# Mutating a nanobody against a DUF4926 domain-containing protein

The target was a DUF4926 domain-containing protein from Cyanobacteriota.

Target sequence: MSQIKEYDVVALTENVQAIHKETGQPILLQRGQVGTVVMVFDREAFLIDFSDSKGTTYAMETLPASKLMHLIYEPTEYAK

Starting nanobody, numbered sequentially along the chain: EVQLVESGGGVVQPGGSLRLSCAASGFTLRLATMYWYRQAAGIERELIASIYPNGDIGYVDSVKGRFTISRDNSENTMYLQMNSLRAEDTGLYYCAAERPVFGGPSPVTVKFYWGQGTLVTVSS

Predicted starting complex, target first:
């Protein structure tokens, strides 16, 4: 059903505990937190890059599809 | 079975260098997020370096510029090159892995694994 692919933008569907990439401290990523798919594992798990407003990555997490919602910016095009 | 085996720890003088290895078995190391942690006596285990499946790397400030994480995918082994060692770097060094586990219940789960540790002592 969902076809999350490399470079898609996604949101968390639930809270996820993560590890801050630069401080090493635990952080809580919240439902609705936005990230970008940077790697796909067997269409069922994904490496997600979480970056701040300046584009600096603060966390990367491997997450199953069930914790992700694909975000759609542009409306669907007409059939070709 | 997943196993992580650290090696390369030892005794070294301040300013010296050591190279730690983490040999992985039971999974493909490149497909996991790999970490180095350390634990000094009486202190919580702390993350010091990470390497992600896509090759991105993170370091905490206390080791940045002195330590280098790397991996050799053909040997299924991760390394930590430690230079300019200080007394405060003394501790037990662990590798860890975070990876998806397929073929189990749906949805897919992501699991975290630890090695047994290798001791690094920096003393004058």
């Amino acid at each position: 059903m969902s076809q999350i692919k490399e470079y898609d933008v996604v949101a968390l569907t639930e809270n996820v505990q993560a590890i801050h990439k630069e401080t090493g401290q635990p952080i809580l990523l919240q439902r609705g937190q936005v990230g970008t798919v940077v790697m796909v594992f067997d269409r069922e798990a994904f490496l997600i890059d979480f970056s701040d407003s300046k584009g600096t990555t603060y966390a990367m997490e491997t997450l199953p599809a069930s914790k992700l919602m694909h975000l759609i910016y542009e409306p669907t095009e007409y059939a070709k | 079975e997943v196993q992580l085996v650290e090696s390369g720890g030892g005794v070294v003088q301040p300013g010296g260098s050591l190279r730690l290895s983490c040999a992985a078995s039971g999974f493909t190391l490149r497909l996991a997020t790999m970490y180095w942690y350390r634990q000094a006596a009486g202190i919580e285990r702390e993350l010091i370096a990470s390497i992600y499946p896509n090759g991105d790397i993170g370091y905490v400030d206390s080791v940045k510029g002195r330590f280098t994480i790397s991996r050799d995918n053909s040997e299924n082994t991760m390394y930590l090159q430690m230079n300019s060692l200080r007394a405060e770097d003394t501790g037990l060094y662990y590798c860890a892995a975070e990876r998806p586990v397929f073929g189990g219940p749906s949805p897919v789960t992501v699991k975290f694994y630890w090695g047994q540790g290798t001791l690094v002592t920096v003393s004058s």

All structures and binding effects described here were predicted by a model, and none was measured in an experiment.

## CDR3 and CDR1 around target T62 and F41

The first mutant changed V to I at position 110 in CDR3, where the valine rested against target T62. The mutation was predicted to be harmless but no help, so the starting design remained the template, the best design so far. The isoleucine kept T62 and also reached target P64, an extra contact that was apparently worth little on its own.

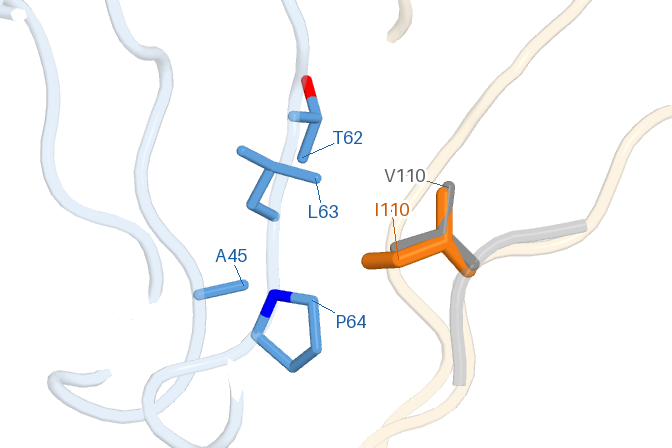
V to I at position 110 beside target A45, T62, L63 and P64, with the old side chain gray, the new one orange and target residues blue. These views use one predicted model apiece and draw its polar contacts as dashes; the text goes by what most predictions agree on, which may be fewer bonds.

The next mutant paired L to F at position 31 in CDR1 with P to V at position 100 in CDR3. Both old residues touched target F41, and the proline also met A45 and T62. The pair came out far behind in the prediction. The model could not place this nanobody reliably, so no new contacts could be read and neither mutation could be singled out.

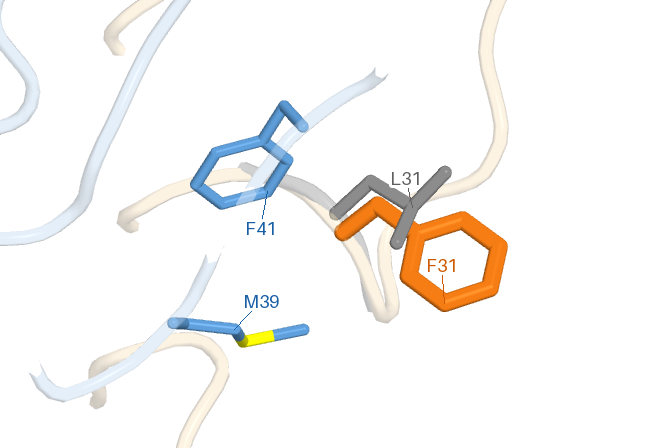
L to F at position 31, overlaid on the template's pose, near target M39 and F41.

I to Y at position 57 in CDR2 was then combined with P to K at position 100. The backbone of I57 formed a hydrogen bond with target K21, while P100 lay against target F41, A45 and T62. A large predicted loss followed, with no dependable binding position. A long, charged lysine may have suited the proline's mostly nonpolar patch poorly, although the tyrosine could also have contributed.

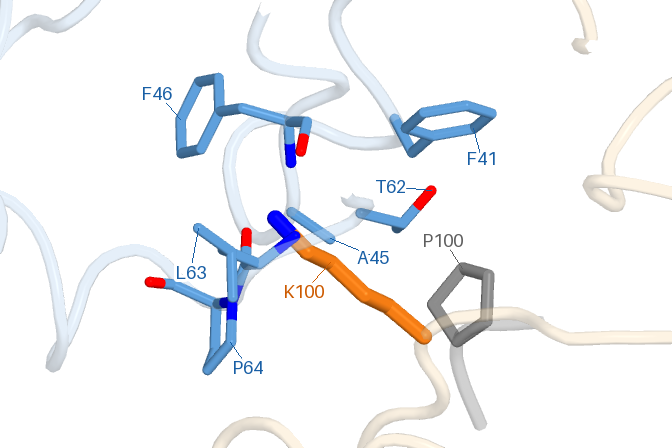
P to K at position 100, overlaid on the template's pose, near target F41, A45, T62 and P64.

A single mutation, L to S at position 31, replaced the leucine lying on target F41 with a small polar residue. This mutant was more likely to bind, by the model, and became the template. The serine still touched F41, and binder N54 gained contacts with target M39 and M60. Less bulk in CDR1 may have let neighboring CDR2 settle closer.

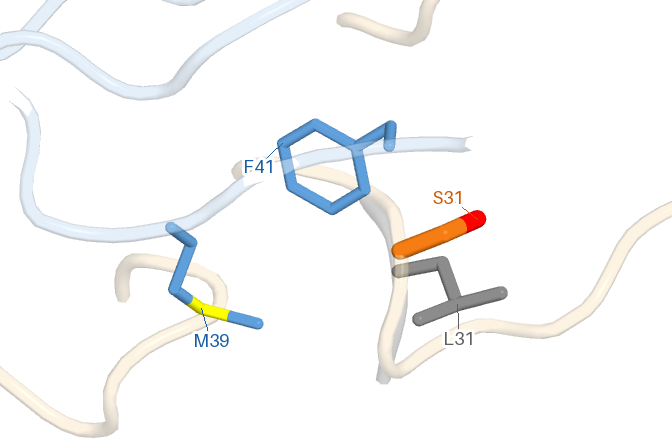
L to S at position 31 beside target M39 and F41.

## CDR2 and its neighbors around target K21 and M60

One mutant carried Y to E at position 52, P to I at position 53, P to N at position 100 and V to S at position 108. Y52 had contacted target K21 and M60, and P53 target M39, F41 and L47. P100 had covered target F41, A45 and T62, and V108 target E44 and P64. The set was predicted to be very harmful, and no convincing complex emerged. Putting polar groups in place of several packing side chains probably removed too much nonpolar surface.

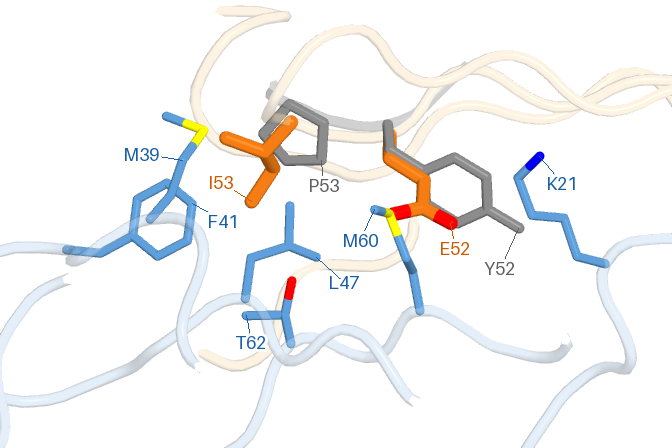
P to I at position 53 and Y to E at position 52, overlaid on the template's pose, near target K21, M39, F41, L47 and M60.

Y to I at position 35 accompanied Y to E at position 52 in the following mutant. The first tyrosine leaned on target I19, the second on target K21 and M60. By the model, the mutant was much less likely to bind. Its placement was uncertain, but the broad rings may have offered these target side chains a surface that the replacements could not.

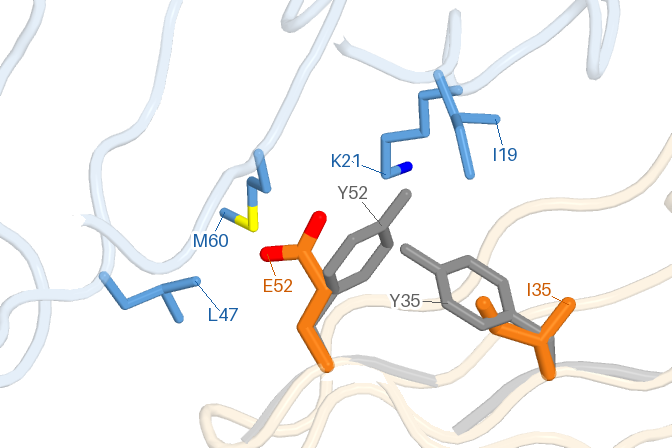
Y to E at position 52 and Y to I at position 35, overlaid on the template's pose, near target I19, K21, L47 and M60.

Next came Y to V at position 52, Y to F at position 59, E to R at position 98 and V to L at position 110. In the template, Y52 met target K21 and M60, Y59 grazed target K21 and E22, E98 sat near the like-charged target E61, and V110 touched target T62. The predicted loss was large, and there was no trustworthy pose to explain it. If arginine eased the charge repulsion, the benefit did not rescue the combination.

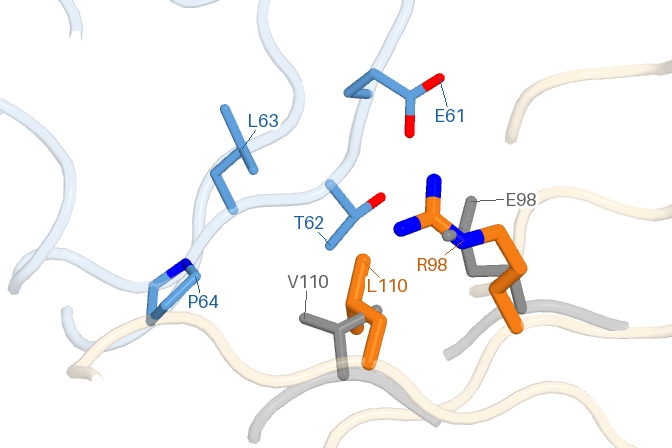
E to R at position 98 and V to L at position 110, overlaid on the template's pose, near target E61, T62, L63 and P64.

## CDR3 around target E44 and P64

P to D at position 105 was tried together with V to I at position 110. The proline had no lasting contact with the target, and the valine touched target T62. This mutant came out ahead in the prediction, and both mutations joined S31 in the template. I110 again added target P64, while D105 found no steady partner. Since the isoleucine alone had been neutral on the earlier template, the aspartate may have helped indirectly, perhaps through loop shape, but the contacts did not settle this.

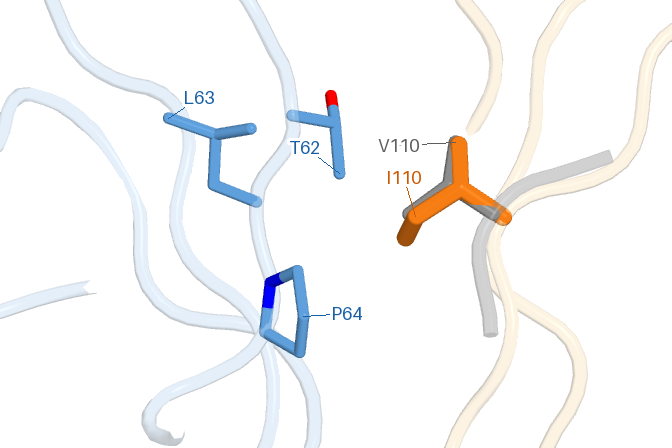
V to I at position 110 beside target T62, L63 and P64.

Another mutant combined S to L at position 31 with V to A at position 108. The serine had touched target F41, and the valine target E44 and P64. It fell far behind the template in the prediction. The leucine kept F41, but the alanine no longer reached P64, and binder N54 lost target M39. Restoring leucine plausibly undid the earlier gain near CDR2, while the shorter alanine thinned the packing of CDR3.

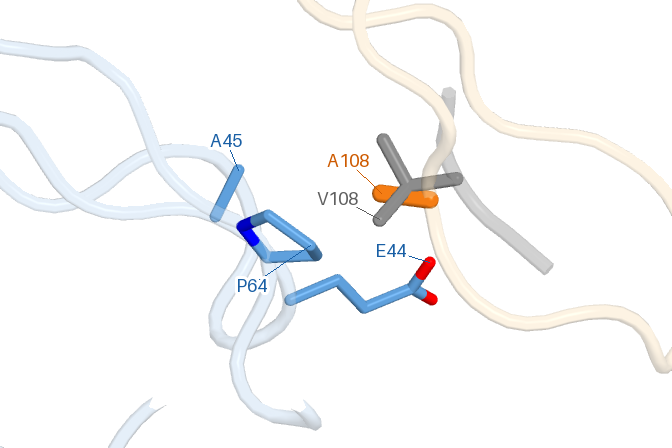
V to A at position 108 beside target E44, A45 and P64.

## Across the interface, from target I19 to A45

I to T at position 57 altered the residue whose backbone was hydrogen-bonded to target K21. The prediction was essentially unchanged, and the template kept its isoleucine. Threonine preserved the bond, as might be expected for a contact made by the main chain.

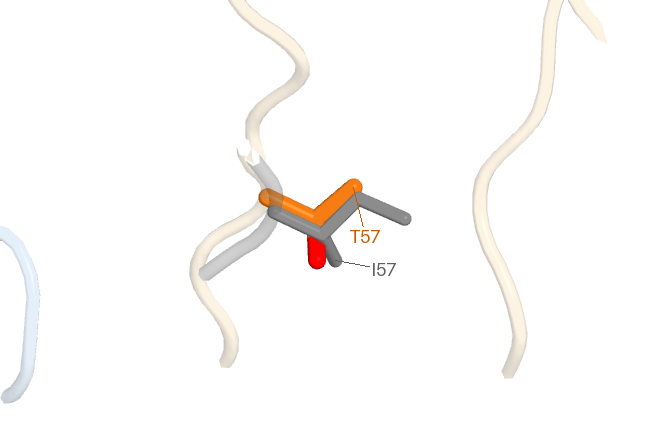
I to T at position 57, with no target residue near enough to be drawn.

The next mutant held Y to F at position 35, Y to F at position 59, F to Y at position 102 and I to L at position 110. Beforehand, Y35 touched target I19, Y59 brushed target K21 and E22, F102 nestled among target F41, D42, E44 and A45, and I110 met target T62 and P64. Together the mutations were predicted to be very harmful.

F59 and L110 kept their predecessors' contacts, but F35 lost I19 and Y102 only skimmed its patch. Binder S31 and P100 also left target F41, and binder N54 left target M39. This pointed toward positions 35 and 102, suggesting that removing or adding even a hydroxyl could disturb a close fit.

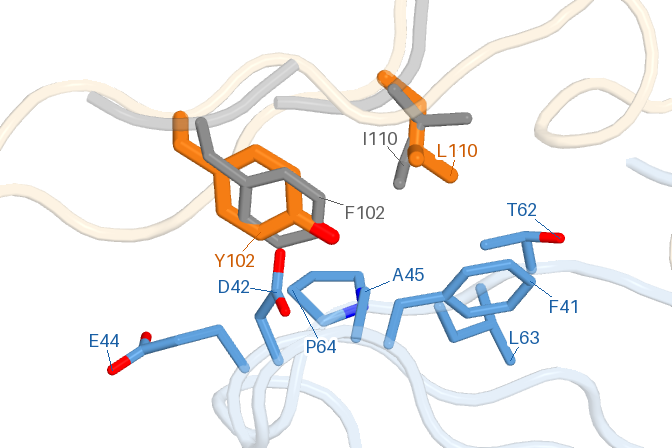
F to Y at position 102 and I to L at position 110 near target F41, D42, E44, A45, T62 and P64.

Y to W at position 52, I to Y at position 57, P to A at position 100 and V to W at position 108 arrived together. Y52 had rested on target K21 and M60, and the I57 backbone had bonded to K21. P100 had met target F41, A45 and T62, and V108 target E44 and P64. The result was a large predicted loss.

W52 added target L47 and a hydrogen bond to the M60 backbone, Y57 kept its bond, and binder D56 gained a salt bridge with target K21. In CDR3, however, A100 made only faint contact, and W108 lay on target D42, E44 and A45 while binder F102 lost target F41, D42 and E44. The tryptophan may have displaced F102, at a cost that the new CDR2 contacts could not repay.

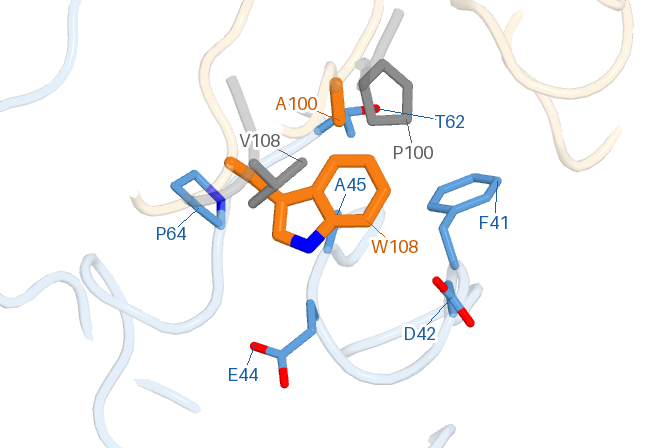
V to W at position 108 and P to A at position 100 near target F41, D42, E44, A45, T62 and P64.

S to Y at position 31 put an aromatic ring where serine had touched target F41. The mutant was less likely to bind, by the model, and was set aside. Tyrosine also contacted F41 but gained no other partner, so in this template its bulk may have brought a cost with no return.

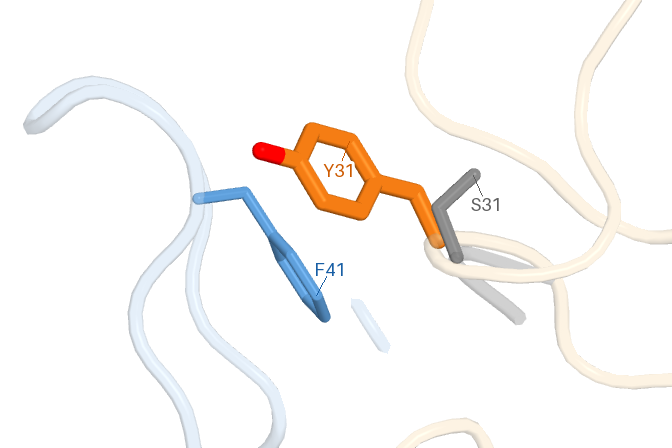
S to Y at position 31 beside target F41.

A further mutant changed Y to G at position 35, D to Y at position 56, P to W at position 100 and F to V at position 102. Y35 had contacted target I19, and D56 target M60, while P100 and F102 together covered target F41, D42, E44, A45 and T62. It came out far behind in the prediction, without a credible bound arrangement. Removing two rings and adding two elsewhere probably spoiled the match in shape.

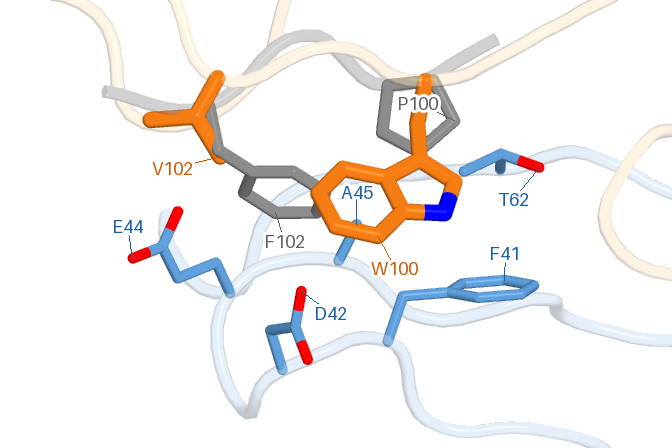
P to W at position 100 and F to V at position 102, overlaid on the template's pose, near target F41, D42, E44, A45 and T62.

## Target E61 and the surrounding binder loops

E to K at position 98 reversed the charge of a glutamate that lay close to target E61. The mutation was predicted to be neutral, and the template stayed as it was. Lysine did replace the like-charge pairing with a salt bridge to E61. Such bridges often yield little because both partners give up favorable interactions with water, which may have applied here.

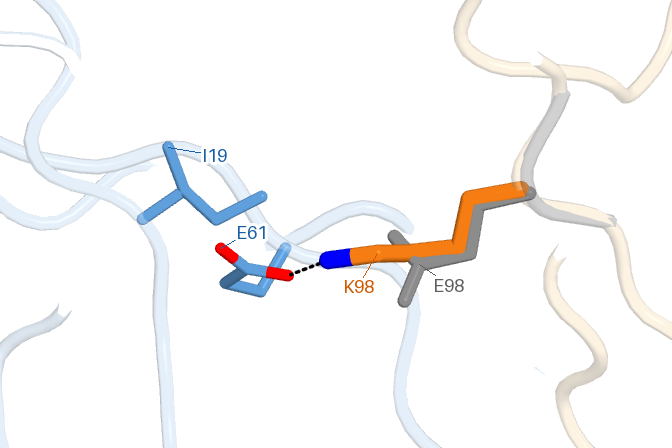
E to K at position 98 beside target I19 and E61.

T to D at position 109 introduced a negative charge at a CDR3 site with no stable target contact. The mutant drew level with the template in the prediction and was not kept. The aspartate found no partner either, which probably explained the lack of effect.

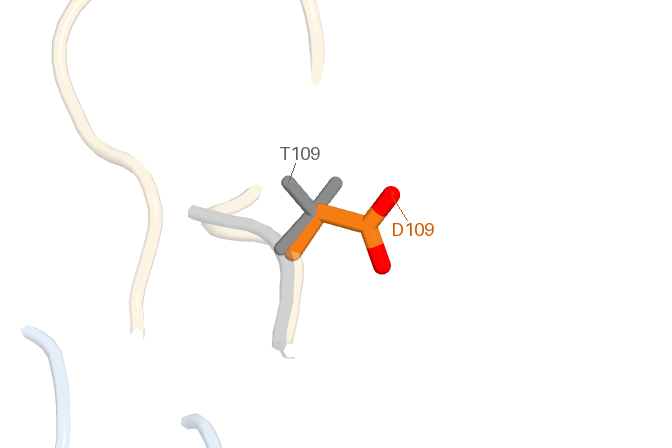
T to D at position 109, with no target residue close enough to show.

L to F at position 29 was then combined with S to Y at position 31, I to T at position 57 and E to K at position 98. L29 had no regular target contact, S31 touched target F41, the I57 backbone bonded to target K21, and E98 faced target E61. The combination gave a predicted gain and became the template.

Y31 now touched both F41 and target D42, forming a hydrogen bond to the latter. T57 kept the backbone bond and K98 bridged to E61, while F29 made no steady target contact and binder P100 lost F41. Individually, the tyrosine had been predicted to be harmful and the threonine and lysine neutral. F29 may have reshaped CDR1 so that the tyrosine could reach D42, but it was never tried alone, and the gain belonged to the set.

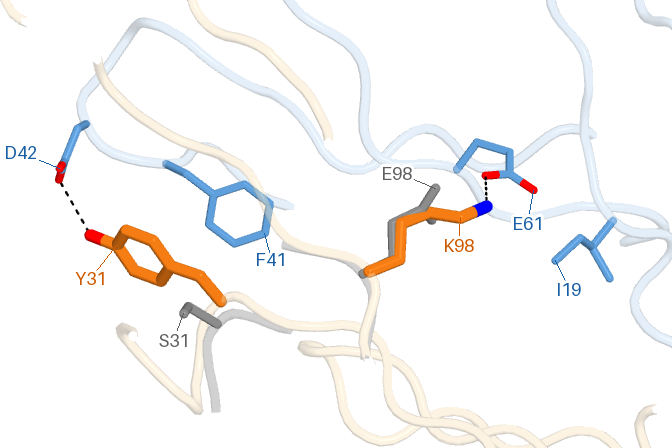
S to Y at position 31 and E to K at position 98 near target I19, F41, D42 and E61.

## The whole interface

That mutant was the best design overall and came out far ahead of the start in the prediction, with a confidently modelled interface. It differed from the start at F29, Y31, T57, K98, D105 and I110.

Final nanobody: EVQLVESGGGVVQPGGSLRLSCAASGFTFRYATMYWYRQAAGIERELIASIYPNGDTGYVDSVKGRFTISRDNSENTMYLQMNSLRAEDTGLYYCAAKRPVFGGDSPVTIKFYWGQGTLVTVSS

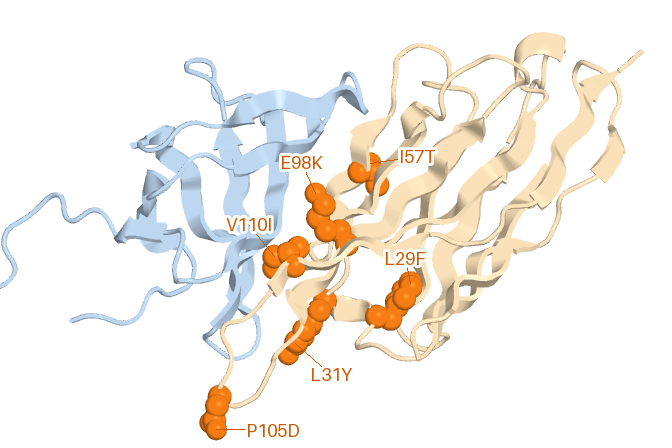
The final complex, with the target pale blue, the binder pale orange and side chains that differ from the start as orange spheres.

The predictions favored a binder that covered the target's nonpolar strand surface with closely fitting rings. These were Y35 on target I19, Y52 on target K21 and M60, P53 on target M39, F41 and L47, P100 on target A45 and T62, and F102 on the patch from target F41 to A45. Every mutant that altered one of them suffered a large predicted loss, although none isolated a single position. Beside them, medium-sized branched side chains fitted best: valine at position 108 against target E44 and P64, and isoleucine or valine at position 110 against target T62.

Around this packing, the favored design placed positive charges opposite target glutamates, with binder K64 at E22 and K98 at E61, though K98 alone brought no predicted gain. Position 57 bonded through its backbone and accepted isoleucine or threonine. At position 31, serine was preferred when changed alone, and tyrosine was favored only in a combination where it reached target D42.

The predictions argued against mutants that put polar residues on the nonpolar patches, shrank or greatly enlarged position 108, or disturbed F102. They favored keeping the central rings in place and judging changes around them in combination, since a new contact alone did not guarantee a predicted gain.